Student: The target is small ribosomal subunit protein bS6 from unclassified Candidatus Melainabacteria: MQKAPVKNLYEALIIIKPNLSDDDIEKNISQVESAIKNYGGNIVRIEEPVRRKFTHKIKSFKEGYYISFLFNAPPESPNTLKRTLIISDDVLRHVVLRREN

The starting antibody Fv, with each chain numbered sequentially, is: VH: EVQLQQSGAELARPGASVKLSCKASGYTFTYHSMQWVKQRPGQGLEWIGAISPINGDTRYIQNFKGKATLTADKSSSTAYMQLSSLASEDSAVYYCARQISYRDGKIDGYWGQGTSVTVSS VL: DIVMTQSPASLSMAIGEKVTIRCITSTDVSYLLNWYQQKPGEPPKLLISETTTRAPGVPSRFSSSGYGTDFVFTIENMLSEDVADYYCLQIFYETDTFGGGTKLEIK

This is the structural model for those sequences.
């Protein structure tokens, strides 16, 4: 009998360019969501984007939109998601962390 | 102030369909999933499904697949649930509820006032 | 899919007593379990999110603990305004699941 796949709880925090339209922000969110689902994950929640100033410039920007994704996924998914985020033109920074109690 | 305003009570015959609405205000509709919950008289809460307004993705508990259909209209900030092939067991109060979110270190959960659906011959 | 076993189904307590409600999940939900209160004629109200985070305005006499499959909700020093139905909800999976509920009454 086959056991259910192991899934861990992760948070992805991404920072995207500040000069995006509302439609472009939604596109970025939808792309991350699709990537998580394609890698076998499920979204638990997505927090509303928050515009914040940086302590130090990131790729010549002084601020960006911070977006948090809480999701569960197989253990290999964080690395695959990071690779997808690295090549995204709009993503300035990303962190994917395992969430534990 | 976040508000979820649900449509008025429905009276329907067996076999009919009804479409319930949940109009959101006080927040950016597209960024938060909208959930739907059933409660029969004197019974517990039953999670039906949810919709992500950003892309229209839906998910349903098995018992409601084929019974409930969730849609969302970004331009009017309104979520909808259609109940098909109504039967007496569909008589209940139906709630919409926004995905829980954290803002400024605070969480909050928002619920509509509920819509009563009565199915009678 | 996931089965949520909430106990007891009903409970009568005197003012000042400690209320304990349990929620057992059939599969691991990490710490992603919420608690709701519902009074007659009202929609449910979020009390506690993600096991330990109280919603704004919820008194500290409400608390919860647990991880994985076994969760406990506690009301210290029950008050008459605590008479309500209580529900746990897992939010770990793509679809959510409520516990069966606990009716809390004054003894």
């Amino acid at each position: 009998m086959q056991k259910a796949p192991v899934k861990n709880l992760y948070e992805a925090l991404i920072i995207i360019k500040p000069n995006l339209s509302d439609d472009d922000i939604e596109k970025n969110i939808s792309q991350v969501e699709s990537a998580i689902k394609n890698y076998g994950g499920n979204i638990v929640r997505i927090e509303e984007p928050v515009r914040r100033k940086f302590t130090h410039k990131i790729k010549s920007f002084k601020e960006g939109y911070y977006i948090s994704f809480l999701f569960n996924a197989p253990p290999e998914s964080p690395n695959t998601l990071k690779r997808t985020l690295i090549i995204s033109d709009d993503v300035l920074r990303h962190v994917v962390l395992r969430r534990e109690n | 102030e976040v508000q979820l305003q649900q449509s008025g009570a429905e009276l329907a015959r067996p076999g009919a369909s009804v479409k319930l609405s949940c109009k959101a205000s006080g927040y950016t509709f597209t960024y938060h999933s909208m959930q739907w919950v059933k409660q029969r008289p004197g019974q517990g809460l039953e999670w039906i499904g949810a919709i992500s307004p950003i892309n229209g993705d839906t998910r349903y508990i098995q018992n409601f697949k084929g019974k409930a259909t969730l849609t969302a209209d970004k331009s009017s900030s309104t979520a909808y649930m259609q109940l098909s092939s109504l039967a007496s067991e569909d008589s209940a109060v139906y709630y919409c509820a926004r995905q829980i979110s954290y803002r400024d270190g605070k969480i909050d959960g928002y619920w509509g006032q509920g819509t009563s659906v009565t199915v009678s011959s | 899919d996931i089965v949520m076993t909430q106990s007891p189904a009903s409970l009568s307590m005197a003012i000042g007593e400690k209320v304990t409600i349990r929620c057992i999940t059939s599969t691991d939900v990490s710490y992603l379990l919420n608690w709701y209160q519902q009074k007659p004629g009202e929609p449910p109200k979020l009390l506690i999110s993600e096991t330990t985070t109280r919603a704004p305005g919820v008194p500290s006499r409400f608390s919860s603990s647990g991880y994985g499959t076994d969760f406990v909700f506690t009301i210290e020093n029950m008050l008459s305004e605590d008479v309500a139905d209580y529900y746990c909800l897992q939010i770990f999976y793509e679809t959510d699941t409520f516990g069966g509920g606990t009716k809390l009454e004054i003894k």

Tutor: All structures and binding outcomes here are computed predictions, not measurements.

Student: Does binding survive H:Y31R intact?

Tutor: No, it is predicted to weaken sharply. In CDR-H1, H:Y31 lies against target I29, E48 and P49, whereas arginine only grazes target D22. The pose shifts, and H:T28, H:T30 and H:I54 lose contacts too. The ring probably anchors this region better than a flexible, charged chain can.

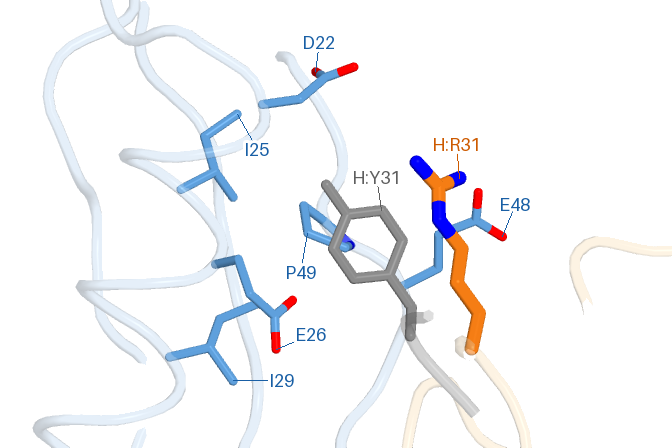
H:Y31R near target I29, E48 and P49, with the old side chain gray, the new one orange and target residues blue. In every panel, a dashed line is a polar contact in that particular model; the description keeps to bonds found in a majority of the models.

Student: Does H:Q99F make this a better binder?

Tutor: No, a much worse one, by prediction. H:Q99 in CDR-H3 rests against target R45, and the phenylalanine variant cannot be placed reliably. The ring may be too bulky for this spot.

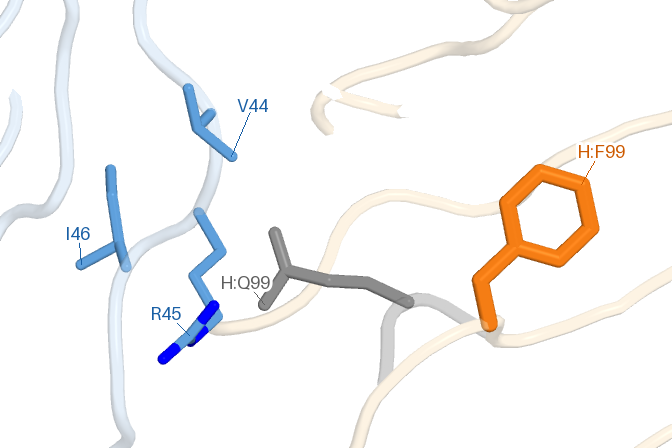
H:Q99F laid onto the earlier pose, near target V44, R45 and I46.

Student: Would you expect L:Y93N to destabilise the complex?

Tutor: No, predicted stability stays about the same. This CDR-L3 residue brushes target N72 as tyrosine and target N42 as asparagine, so little seems to depend on it. The starting design remains the baseline.

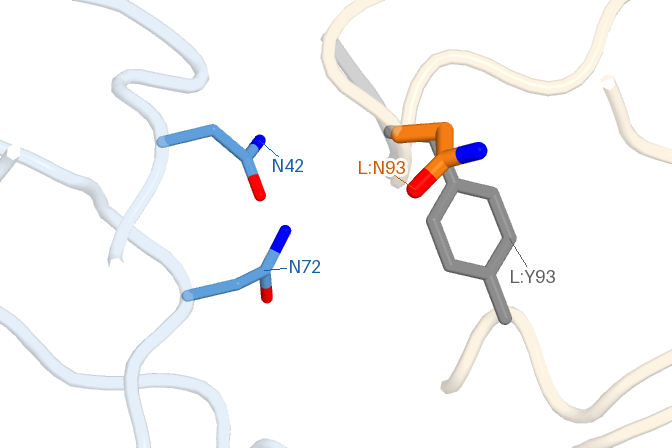
L:Y93N near target N42 and N72.

Student: Does L:S30N strengthen the hold on the target?

Tutor: Yes, it strengthens predicted binding and becomes the baseline. Serine in CDR-L1 hardly reaches target L9, while the longer asparagine settles against it. That closer fit may outweigh the loss of H:T30's hydrogen bond to target E26.

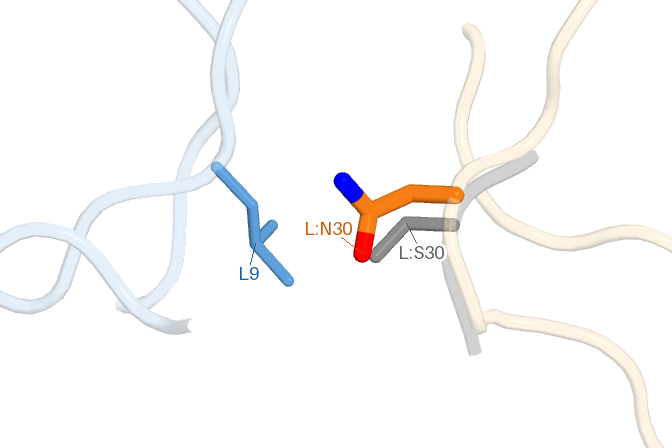
L:S30N beside target L9.

Student: Is the binder worse than the baseline after H:S101H?

Tutor: Yes, it is predicted to bind worse. Serine in CDR-H3 only skims target E47; histidine hydrogen-bonds to it and presses against both E47 and E48. H:T30 also regains its bond. However, H:N55 loses its hydrogen bond to target E33, and L:E50 its salt bridge to target R99. The local gain apparently costs more elsewhere.

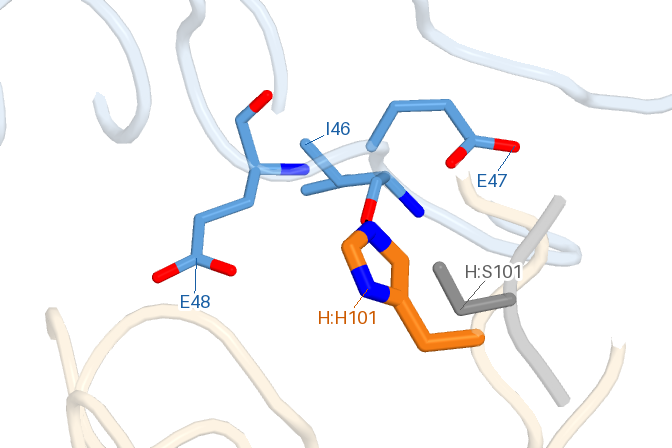
H:S101H near target I46, E47 and E48.

Student: Does binding survive L:E94H intact?

Tutor: Yes, intact but no better in the prediction, so the baseline stays. Both side chains sit against target N42 from CDR-L3, and histidine adds a hydrogen bond. That bond may merely replace one with water.

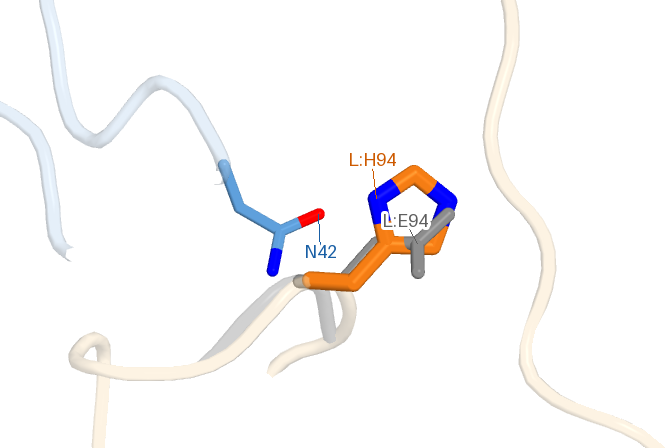
L:E94H beside target N42.

Student: Does H:I54F + H:N55D + H:Y102D make this a better binder?

Tutor: No, a far worse one is predicted, with no dependable pose. In the baseline's CDR-H2, H:I54 contacts target E26 and I29, and H:N55 hydrogen-bonds to target E33. In CDR-H3, H:Y102 lies against target R45 and bonds to E47 through its backbone. The new aspartates could be repelled by those glutamates, but no mutation can be blamed alone.

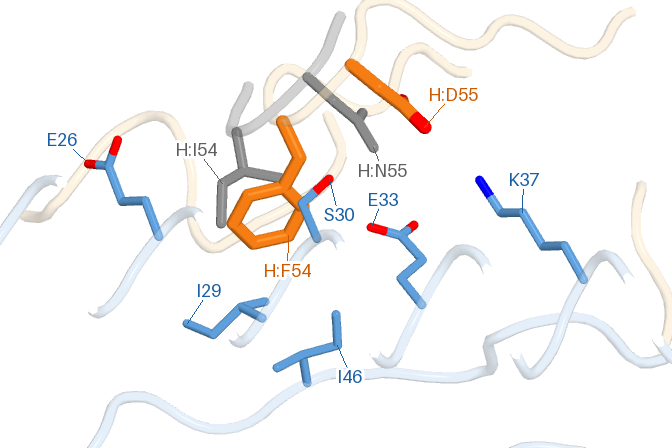
H:I54F and H:N55D near target E26, I29, S30 and E33.

Student: Would you expect H:I100F to destabilise the complex?

Tutor: Yes, the complex is likely destabilised. Either side chain in CDR-H3 makes only glancing contact with target R45, and H:T30 even recovers its bond to target E26. The contacts don't explain this decline.

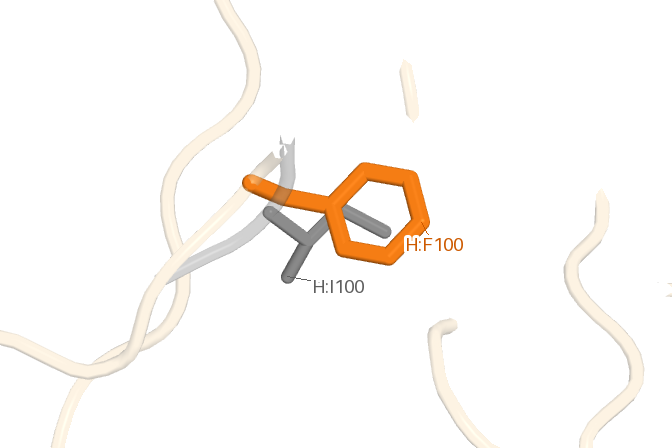
H:I100F, with no target residue close enough to be drawn.

Student: Does L:L32F strengthen the hold on the target?

Tutor: No, predicted binding gets much weaker. Leucine in CDR-L1 fits against target L9 and V44. Phenylalanine keeps both and reaches target L70, and hydrogen bonds appear elsewhere. Yet L:N30 and L:Y31 come away from target L9, and L:E50 loses its bridge to target R99. The larger ring probably displaces its neighbours from this hydrophobic patch.

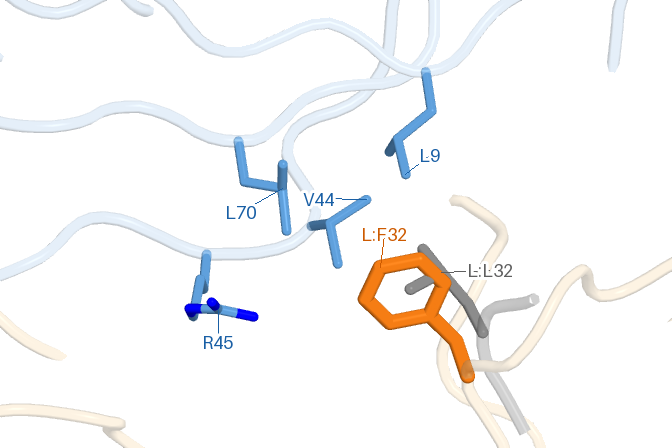
L:L32F among target L9, V44 and L70.

Student: Is the binder worse than the baseline after H:T28I + H:Y31F + L:E50Y?

Tutor: Yes, it is predicted to bind far worse. Isoleucine in CDR-H1 cannot make H:T28's hydrogen bond to target E48. H:F31 keeps the tyrosine's packing and adds target I25. In CDR-L2, L:Y50 touches and hydrogen-bonds to target R45, but gives up the glutamate's salt bridges to R45 and R99. The lost polar pairings are plausible causes, though none is tested alone.

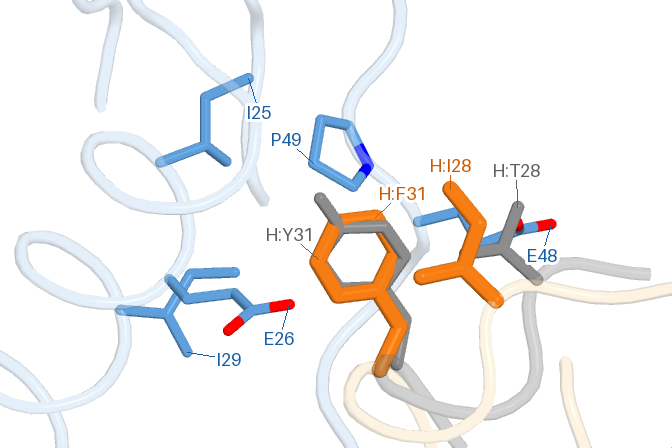
H:Y31F and H:T28I near target I25, I29, E48 and P49.

Student: Does binding survive H:Y102R + H:R103P + L:F92Y intact?

Tutor: No, it weakens in the prediction. H:R102 still touches target R45, but brings like charges together and lacks the backbone bond to target E47. Proline drops H:R103's contact with target V50. In CDR-L3, L:Y92 keeps the contacts with target L9 and N72, and swaps packing on target K7 for a bond to its backbone. L:E50's bridge to target R99 also goes. Repulsion may contribute, but the effects cannot be separated.

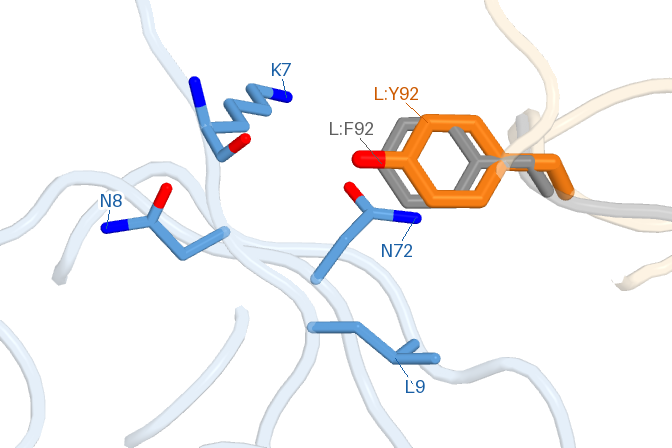
L:F92Y near target K7, L9 and N72.

Student: Does H:S52K make this a better binder?

Tutor: No, a much worse one by prediction, and it finds no convincing pose. H:S52 in CDR-H2 just brushes target E33. Lysine could in principle pair with that acid, but it may lack room or come too near target K37.

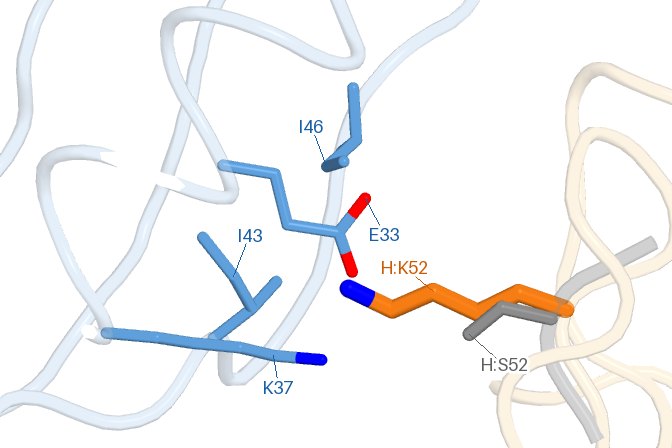
H:S52K laid onto the earlier pose, near target E33, K37, I43 and I46.

Student: Would you expect H:I54T to destabilise the complex?

Tutor: Yes, the complex is likely destabilised. Threonine trades isoleucine's packing against target E26 and I29 for a hydrogen bond to target E33. H:T30 and H:Y31 gain contacts, while L:E50 loses its bridge to target R99. This part of the helix seems to prefer nonpolar cover to another polar partner.

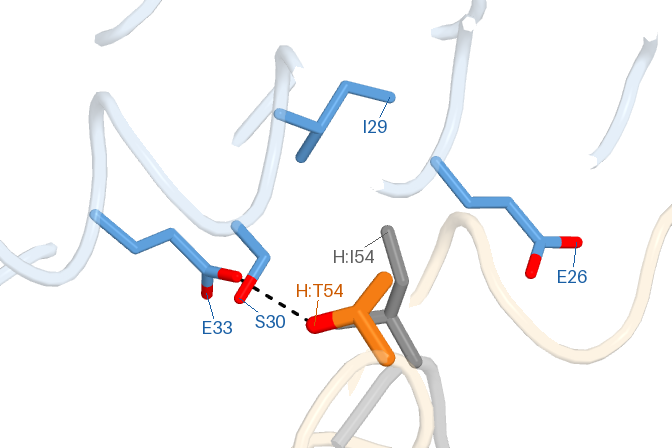
H:I54T near target E26, I29, S30 and E33.

Student: Does L:F92L strengthen the hold on the target?

Tutor: Yes, it strengthens predicted binding and joins L:S30N in the baseline. Phenylalanine contacts target K7, L9 and N72, with a backbone bond to N72. Leucine keeps only the N72 packing, and its backbone bonds to target N42 instead. H:T30 regains its bond, but H:T28, L:N30 and L:Y31 lose contacts. The smaller side chain may seat the loop more comfortably, though the contacts alone don't account for the gain.

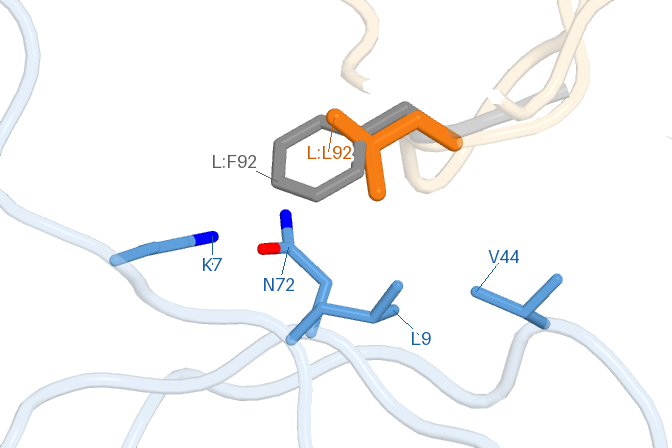
L:F92L near target K7, L9, V44 and N72.

Student: Is the binder worse than the baseline after H:D57N + H:I100P + H:I107V?

Tutor: No, it is predicted to bind better, and all three are kept. H:D57 in CDR-H2 forms a salt bridge with target K37 but sits close to the like-charged E33. Asparagine gives up the bridge and hydrogen-bonds to E33. In CDR-H3, H:P100 loses isoleucine's faint contact with target R45, and position 107 has no lasting contact either way. H:T28 and H:H32 gain bonds to target E48, and H:N55 to target S30, while H:T30 loses its bond. Relieved repulsion is plausible, but a change in loop shape could matter too.

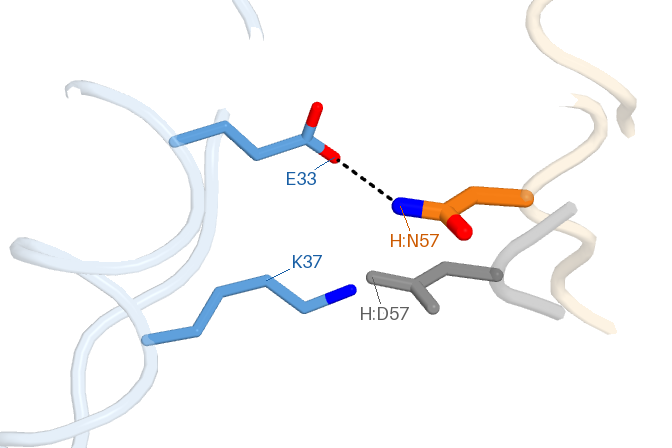
H:D57N near target E33 and K37.

Student: Which design is best overall?

Tutor: The one carrying L:S30N + L:F92L + H:D57N + H:I100P + H:I107V. It has a confidently modelled interface and is predicted to bind far better than the start: VH: EVQLQQSGAELARPGASVKLSCKASGYTFTYHSMQWVKQRPGQGLEWIGAISPINGNTRYIQNFKGKATLTADKSSSTAYMQLSSLASEDSAVYYCARQPSYRDGKVDGYWGQGTSVTVSS VL: DIVMTQSPASLSMAIGEKVTIRCITSTDVNYLLNWYQQKPGEPPKLLISETTTRAPGVPSRFSSSGYGTDFVFTIENMLSEDVADYYCLQILYETDTFGGGTKLEIK

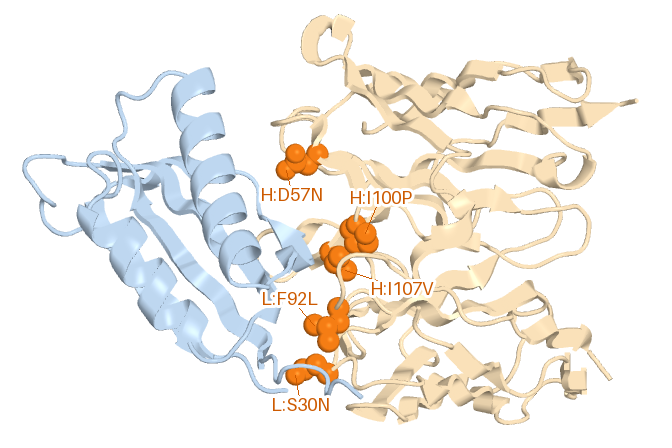
The whole final complex, with the target pale blue, the binder pale orange and side chains that differ from the start as orange spheres.

Student: What does this target want from a binder?

Tutor: The predictions favor nonpolar cover around target I29, from an aromatic ring at H:31 and isoleucine at H:54. Around it, they favor uncharged hydrogen-bonding side chains: H:N55 and H:N57 for target E33, and H:T28 and H:H32 for target E48. Target R45 is met by the ring of H:Y102 and the acid of L:E50, and target E26 by H:K74. Several of these preferences rest only on combined mutations or modelled contacts.

On the target's strands, they favor moderately sized side chains: L:L32 against L9 and V44, L:L92 against N72, and asparagine at L:30. L:93 and L:94 tolerate the changes tried.

They disfavor extra bulk at H:52, H:99, H:100, H:101 and L:32, arginine at H:31, and probably like charges beside target E33 or R45. A new contact appears to help only when the rest of the interface still fits.